The target is a DNA-binding protein from Bacillales, or possibly one domain of it. The site considered here spans helices, strands and loops, and the binder is a nanobody with three variable loops, CDR1 to CDR3.

Target sequence: MEYEVVYMKADYEPWWMFEDWEKMVQVRKHFETAEEAKGYLGELKNEFSAKYNYAEERNDCFFAYWSDCERMFCEGCDEDLQIFHGIISLVNGKPASITLINNSNI

Starting nanobody: QVKLEESGGGLVQAGGSLRLSCAASGRTSSLDIMGWFRQTPGKERELVAAIDWSDGDTHYADSVKGRFTISRDNAKSTVYLQMNSLKPEDTAVYYCAAREDYDTFSYWGPGTQVTVSS

The predicted pose of the binder on its target:
């Protein structure tokens, strides 16, 4: 089993995973065990919850954090875009929960 | 094993409107997102709009926000793109695309030409 936790910074939430999402990755960590990956995921979630005003989660493997005042200028559209700090947990290269299913596997 | 067919493209005057349709057939139950992409010659394909197949949540490229609306009819496995206030810059081949299981967009229609004249 290959466990990963990814931090990405993009103008869309992590659950969209549009074709350019890997270019938006800031940190990608690989773990041999679900327990190690869960520990790192928990640390990131605690840090981001303290730092950003809003959060949303989907499928227990996508976590988005943002604040209204953090935006980036889009030269092509002449507008400021909302920045999302996204966390994805991956199992064997696919988004998957590492907190619910893996905790029951002993 | 998903087939996508676009319709509704054509020639329209600037400021006009056009509605694209994309019918999906085959094993559509595993789709998570459908969307519209566009491509002009010499440029990379760009996302226009996407819709989450299960809950209807939407995402738009900033260049089309407020002008284009994506919608769905799950009973017909069909996605629509209503394009209003069209500009010459919207001229492109528009592709319907579908994704399963948080993978890449792997199902593509043949494309439909939209031409906006000034």
């Amino acid at each position: 089993m290959e466990y990963e936790v990814v931090y990405m910074k993009a103008d869309y939430e992590p659950w969209w995973m549009f074709e350019d999402w890997e270019k938006m990755v800031q940190v990608r960590k690989h773990f041999e065990t679900a327990e190690e990956a869960k520990g790192y995921l928990g640390e990131l979630k605690n840090e981001f919850s303290a730092k950003y005003n809003y959060a949303e989660e989907r499928n227990d493997c996508f976590f988005a954090y943002w604040s209204d005042c953090e935006r980036m200028f889009c030269e092509g559209c002449d507008e400021d875009l909302q920045i999302f700090h996204g966390i994805i947990s991956l199992v064997n290269g696919k988004p998957a929960s590492i907190t619910l299913i893996n905790n029951s596997n002993i | 094993q998903v087939k996508l067919e676009e319709s509704g493209g054509g020639l329209v005057q600037a400021g006009g409107s056009l509605r694209l349709s994309c019918a999906a057939s085959g094993r559509t139950s595993s789709l998570d997102i459908m969307g519209w992409f566009r491509q002009t010659p010499g440029k990379e394909r760009e996302l226009v709009a996407a819709i989450d197949w299960s809950d209807g949540d939407t995402h738009y490229a900033d260049s089309v926000k407020g002008r284009f609306t994506i919608s769905r009819d799950n009973a017909k496995s069909t996605v629509y793109l209503q394009m209003n206030s069209l500009k010459p810059e919207d001229t492109a081949v528009y592709y319907c695309a579908a994704r399963e299981d948080y993978d890449t967009f792997s199902y593509w229609g043949p494309g439909t030409q939209v031409t906006v004249s000034s």

Numbering is sequential along each chain, rather than by an antibody convention. All structures and outcomes here come from computation, not from measured binding. Every mutation is in the nanobody, and each variant is built on and compared with the baseline, the best design so far. The first baseline is the starting nanobody, which has no reliably modelled position on the target.

## Variant 1

What happens on changing isoleucine 33 to aspartate in CDR1 and aspartate 101 to leucine in CDR3?

Result: The pair is predicted to diminish binding. One loop gains a charge and the other loses one, but neither design docks reliably, so contacts offer no explanation.

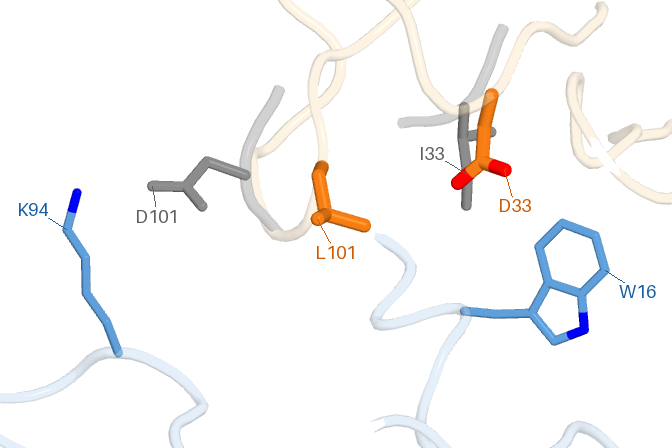
Isoleucine 33 to aspartate and aspartate 101 to leucine, with old side chains gray, new ones orange, and target Trp16 and Lys94 blue. Only one of the repeated predictions is pictured each time, with dashes for its possible hydrogen bonds; the text goes by what most predictions agree on, which may be fewer bonds.

## Variant 2

What about tyrosine 102 to alanine in CDR3?

Result: Predicted binding diminishes. A large aromatic side chain shrinks to a methyl group, though with docking still uncertain, no lost contact can be identified.

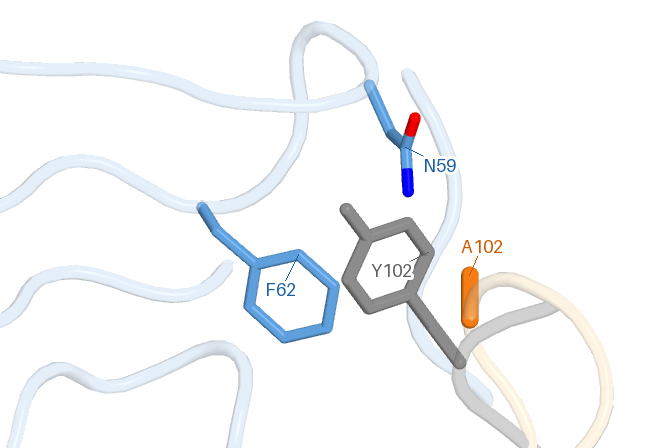
Tyrosine 102 to alanine, with target Asn59 and Phe62 and the old binder overlaid on the new pose.

## Variant 3

How does aspartate 57 to valine in CDR2 fare with phenylalanine 105 to arginine in CDR3?

Result: This variant is expected to diminish binding. The loops become more positive, but no dependable interface emerges to show why that matters.

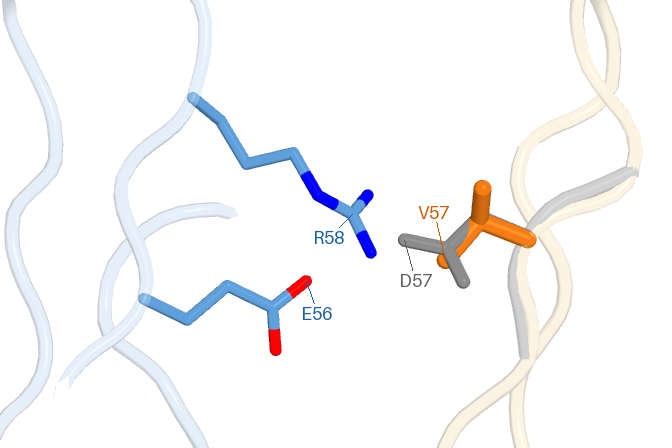
Aspartate 57 to valine, with target Glu56 and Arg58 and the old binder overlaid on the new pose.

## Variant 4

What follows from isoleucine 51 to leucine, aspartate 52 to tyrosine and threonine 58 to aspartate in CDR2, plus phenylalanine 105 to lysine?

Result: Together they diminish predicted binding. Placement remains unresolved, and no single mutation can be blamed.

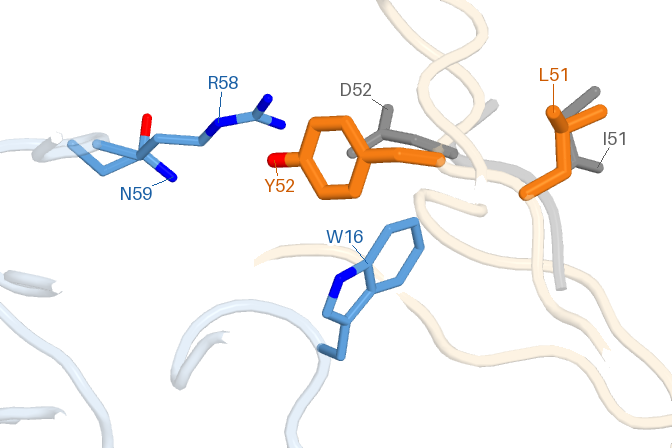
Aspartate 52 to tyrosine and isoleucine 51 to leucine, with target Trp16, Arg58 and Asn59.

## Variant 5

What do threonine 58 to serine in CDR2 and arginine 99 to lysine in CDR3 do?

Result: They are predicted to boost binding, and both enter the baseline. The nanobody now docks convincingly. Its Lys99 hydrogen-bonds to the backbone of target Trp15 and rests against target Met17, while its Ser58 grazes target Trp16. Lysine suits such a spot, with an amino tip to donate a hydrogen bond and a carbon chain for packing, but this comparison cannot divide the credit.

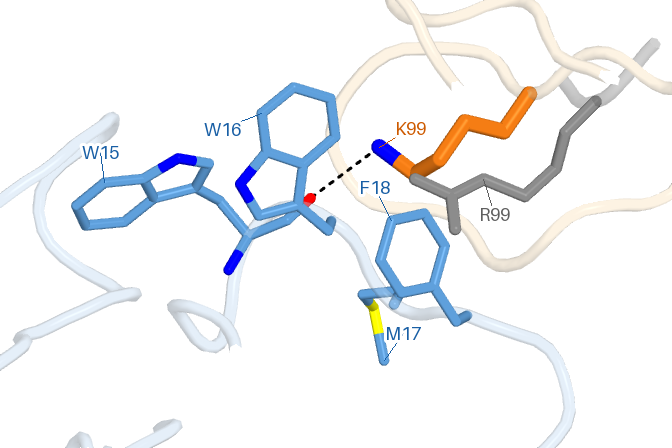
Arginine 99 to lysine, with target Trp15, Trp16, Met17 and Phe18.

## Variant 6

What is the effect of isoleucine 33 to tyrosine with phenylalanine 105 to tyrosine?

Result: Modelled binding diminishes sharply. In the baseline, Ile33 lies against target Trp16, and Phe105 against target Met17 and Phe18. With the tyrosines, docking becomes uncertain. Extra bulk or polar hydroxyls may fit this hydrophobic patch poorly.

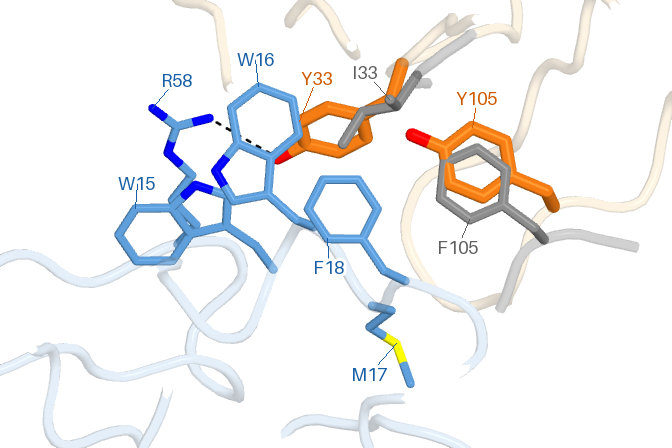
Phenylalanine 105 to tyrosine and isoleucine 33 to tyrosine, with target Trp15 to Phe18 and Arg58.

## Variant 7

What comes of isoleucine 33 to threonine, aspartate 52 to valine, threonine 104 to arginine and phenylalanine 105 to lysine?

Result: The set is predicted to diminish binding greatly, and no reliable pose remains. The nanobody gives up Asp52's salt bridge to target Arg58. It also puts charges at 104 and 105, which both touched target Met17, and a polar group at 33, which met target Trp16. Any of these could be costly.

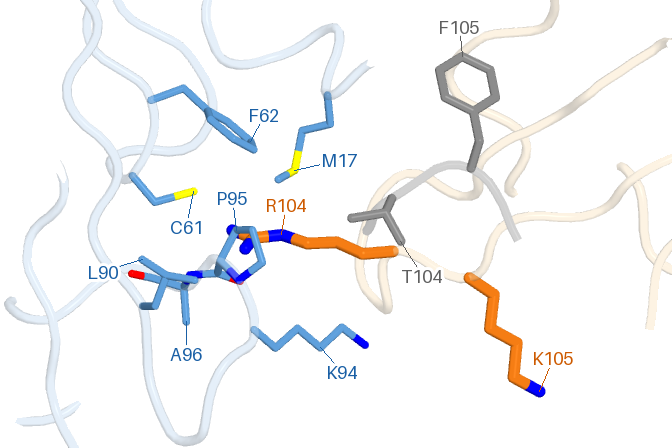
Phenylalanine 105 to lysine and threonine 104 to arginine, overlaid on the earlier pose, with target residues including Met17, Phe62 and Lys94.

## Variant 8

How about serine 29 to phenylalanine in CDR1, serine 58 to threonine, aspartate 101 to glycine and serine 106 to threonine in CDR3?

Result: Expected binding diminishes steeply, and docking is no longer dependable. Nanobody Ser29 and Ser106 had no consistent target contacts, while Ser58 and Asp101 only brushed target Trp16 and Asn59, respectively. Such light contacts do not explain the loss; altered loop shape might.

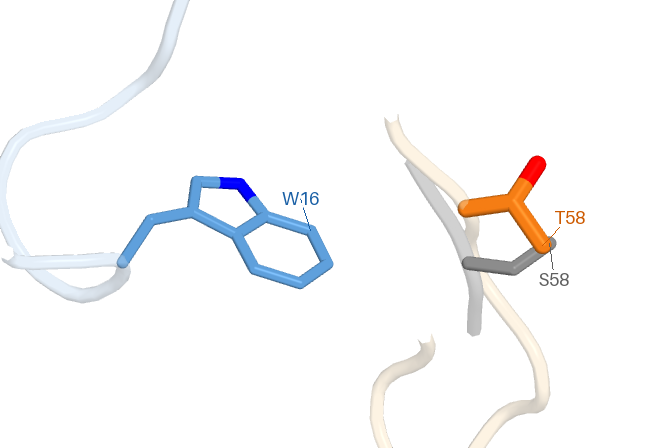
Serine 58 to threonine, with target Trp16.

## Variant 9

What if lysine 99 to arginine is the only mutation?

Result: The reversal is predicted to diminish binding. Arg99 hydrogen-bonds to the backbone of target Trp15, Trp16 and Met17, where lysine bonded only to Trp15. Yet packing on Met17 by nanobody residues 99 and 104 disappears, as does the salt bridge from nanobody Glu44 to target Lys23. New contacts include a bridge from nanobody Asp57 to target Arg58. Arginine's broader tip may shift the fit, so more hydrogen bonds need not help.

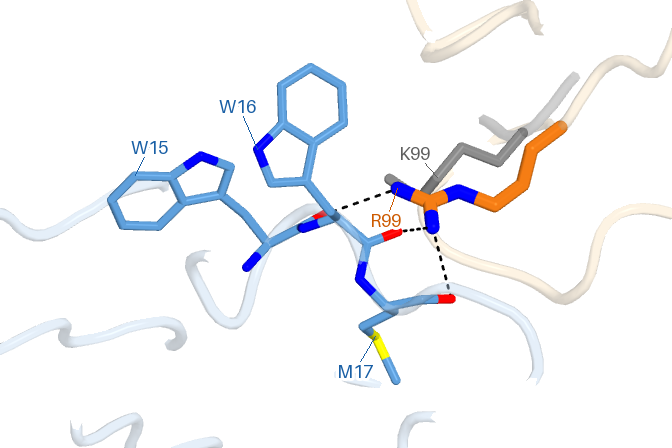
Lysine 99 to arginine, with target Trp15, Trp16 and Met17.

## Variant 10

How does isoleucine 33 to alanine fare with tyrosine 102 to phenylalanine?

Result: Predicted binding is essentially unchanged, so the baseline stays. Phe102 keeps tyrosine's packing on target Asn59, Cys61 and Pro95, suggesting those contacts need no hydroxyl. Ala33 scarcely reaches target Trp16, and nanobody Lys99 and Phe105 leave target Met17. A new salt bridge from nanobody Asp57 to target Arg58 may compensate.

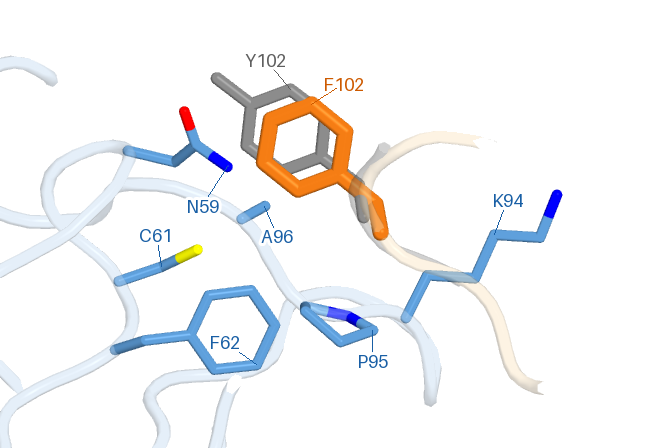
Tyrosine 102 to phenylalanine, with target residues including Asn59, Cys61 and Pro95.

## Variant 11

What does phenylalanine 105 to arginine do alone?

Result: It is predicted to diminish binding severely. The ring that lay against target Met17 and Phe18 gives way to a charged group, and the nanobody no longer docks reliably. This patch probably needs a nonpolar partner, consistent with every other variant that replaces Phe105.

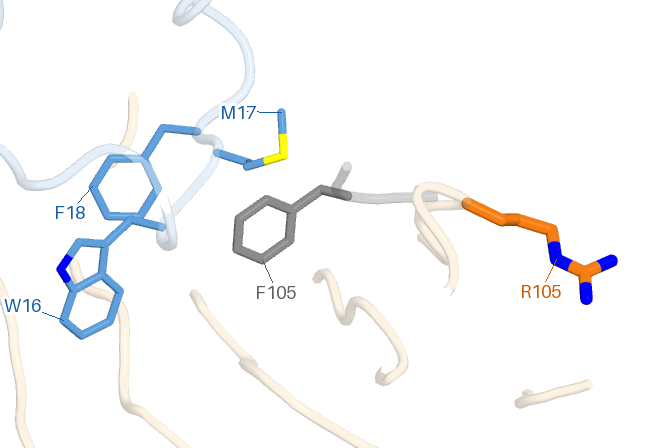
Phenylalanine 105 to arginine, overlaid on the earlier pose, with target Trp16, Met17 and Phe18.

## Variant 12

And tyrosine 102 to arginine?

Result: This mutation boosts predicted binding and joins the baseline. Arg102 still packs on target Asn59 and Cys61, though not Pro95. Nanobody Asp101 gains a hydrogen bond to target Asn59, while Lys99 loses its packing on target Met17. Arginine's long chain and flat tip can apparently stand in for a ring here, perhaps letting CDR3 settle more favorably.

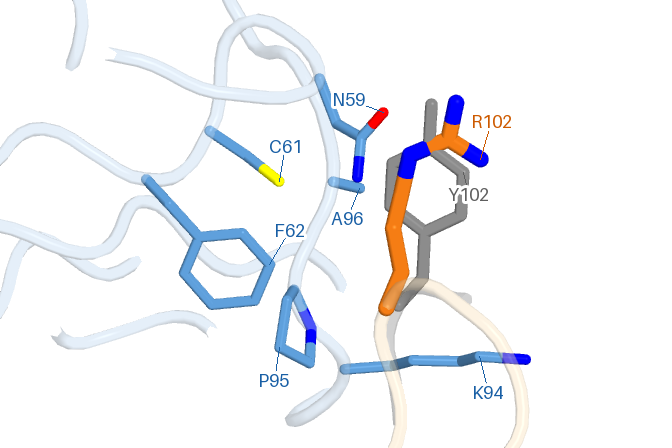
Tyrosine 102 to arginine, with target residues including Asn59, Cys61 and Pro95.

## Variant 13

What happens with tryptophan 53 to leucine and aspartate 57 to glutamate in CDR2, plus aspartate 101 to serine and aspartate 103 to glutamate in CDR3?

Result: The combination is predicted to boost binding, and all four carry forward. Asp103 only skimmed target Met17 and Lys94, whereas the longer Glu103 forms a salt bridge with Lys94. Ser101 retains the hydrogen bond to target Asn59, and residue 53 makes no lasting contact in either form. Less favorably, Glu57 sits near the like-charged target Glu13, and nanobody Phe105 leaves target Met17. The new bridge plausibly helps, but its effect is not isolated.

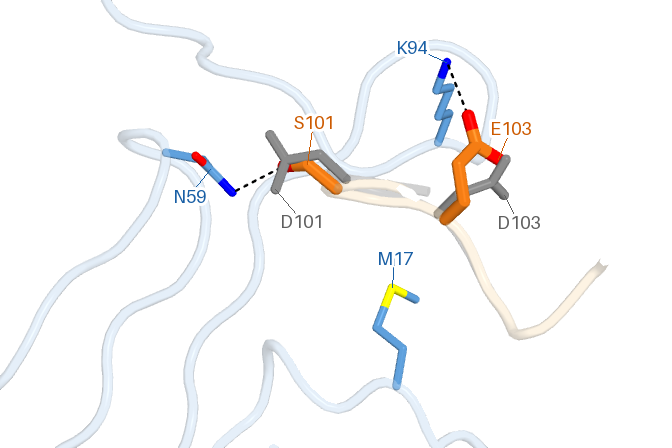
Aspartate 103 to glutamate and aspartate 101 to serine, with target Met17, Asn59 and Lys94.

## Variant 14

What about serine 58 to arginine?

Result: Modelled binding holds about level, and serine stays. Both side chains make only glancing contact with target Trp16, so the added length and charge seem to find no partner.

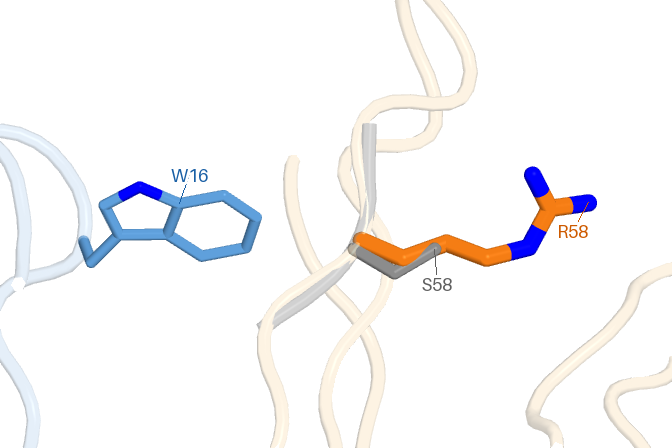
Serine 58 to arginine, with target Trp16.

## Variant 15

What follows from alanine 50 to valine in CDR2?

Result: Computed binding diminishes greatly. Valine packs on target Trp16 and Phe18, as alanine did, and nanobody Thr104 gains contact with target Met17. However, nanobody Phe37, His59 and Lys65 lose their packing on target Glu19, Asp11 and Cys77, respectively. Valine's extra methyl groups may wedge the surfaces apart.

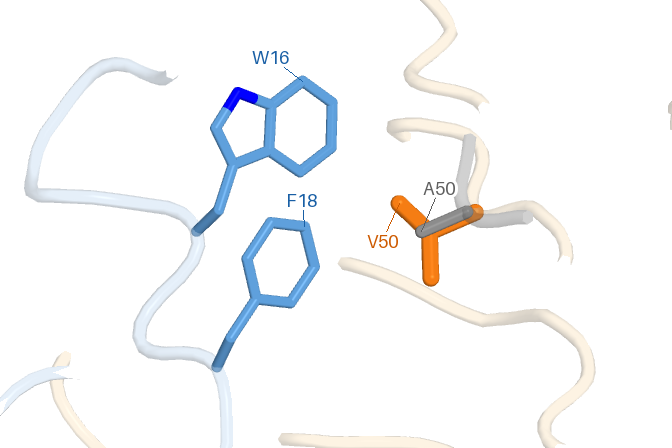
Alanine 50 to valine, with target Trp16 and Phe18.

## Variant 16

How do isoleucine 33 to alanine and lysine 99 to arginine work together?

Result: They are predicted to diminish binding markedly. Arg99 adds a hydrogen bond to the backbone of target Trp16, but Ala33 hardly reaches that residue and nanobody Asp52 stops packing on it. Nanobody Phe37 and Lys65 also lose contacts, although Glu57 now meets target Trp16 and bridges to target Arg58. Arginine at 99 was unfavorable alone, and losing isoleucine's packing may compound that.

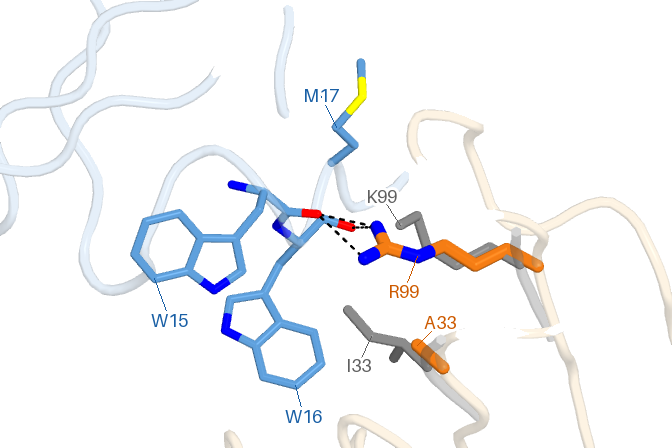
Lysine 99 to arginine and isoleucine 33 to alanine, with target Trp15, Trp16 and Met17.

## Variant 17

What is the effect of serine 101 to proline?

Result: Proline is predicted to boost binding and enters the baseline. The hydrogen bond to target Asn59 fades to a light touch, while nanobody Lys65, in the framework, gains a salt bridge to target Glu79. Proline restricts backbone motion and may hold CDR3 in a useful shape, though the local contacts alone do not explain the gain.

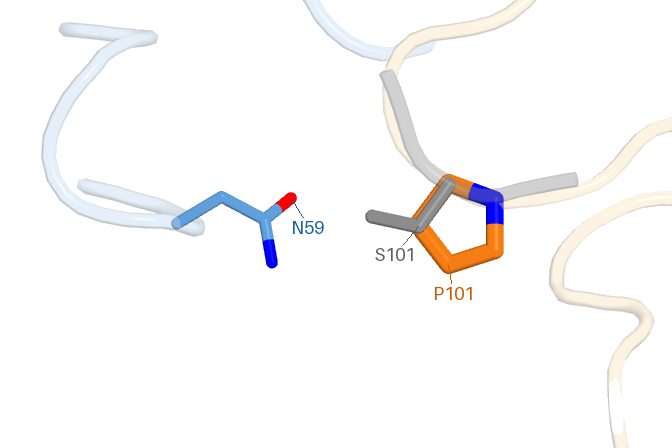
Serine 101 to proline, with target Asn59.

## Variant 18

What does aspartate 52 to tyrosine do alone?

Result: Predicted binding diminishes sharply. Asp52 packed on target Trp16 and formed a salt bridge with target Arg58. Tyrosine touches both, plus target Trp15, but cannot pair charges. Nanobody Lys65 loses its bridge to target Glu79, Asp62 leaves target Cys74, and Glu57 lies near the like-charged target Glu13 and Glu56. Broader packing apparently cannot replace a compact acid here.

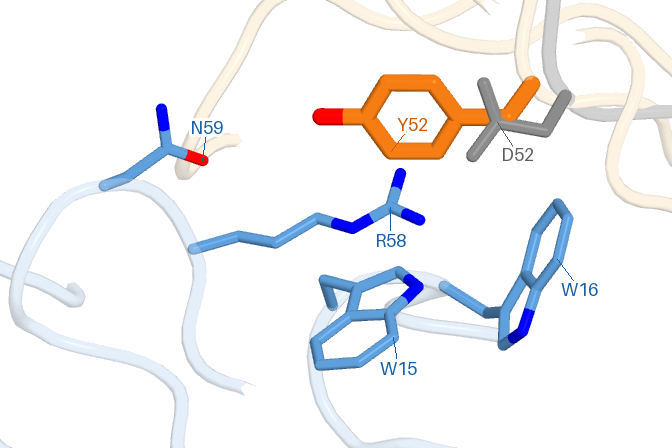
Aspartate 52 to tyrosine, with target Trp15, Trp16, Arg58 and Asn59.

## The overall best design

Variant 17 is the best, with a confidently modelled interface and far stronger predicted binding than the start. It carries Leu53, Glu57, Ser58, Lys99, Pro101, Arg102 and Glu103.

Final nanobody: QVKLEESGGGLVQAGGSLRLSCAASGRTSSLDIMGWFRQTPGKERELVAAIDLSDGESHYADSVKGRFTISRDNAKSTVYLQMNSLKPEDTAVYYCAAKEPRETFSYWGPGTQVTVSS

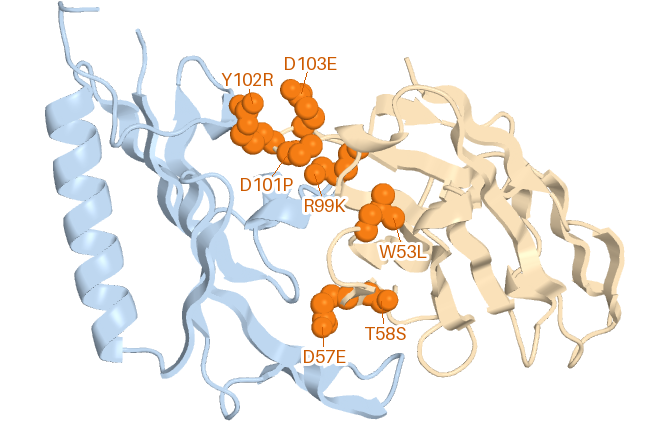
The final complex, with the target pale blue, the nanobody pale orange, and side chains that differ from the start as orange spheres.

## What this target wants

The predictions favor close, nonpolar packing around target Trp16 and Phe18. Nanobody Ile33 meets Trp16, Leu47 and Phe105 meet Phe18, and a small Ala50 fits against both. Lysine is preferred at nanobody position 99, bonding to the backbone of target Trp15. In the rest of CDR3, they favor proline at 101 and arginine at 102, which finally packs on target Asn59, Cys61, Phe62 and Pro95.

Around this core, the favored design pairs opposite charges. Nanobody Asp52 and Asp55 meet target Arg58, and Glu103 meets target Lys94. Framework Arg45 and Lys65 meet target Glu19 and Glu79, respectively. Of these pairings, only Asp52's is tested by a single mutation.

The predictions argue against added bulk at nanobody position 50, losing the acid at 52, arginine at 99, and a positive charge in place of Phe105. They reward the fit of the whole interface over extra contacts at any one residue.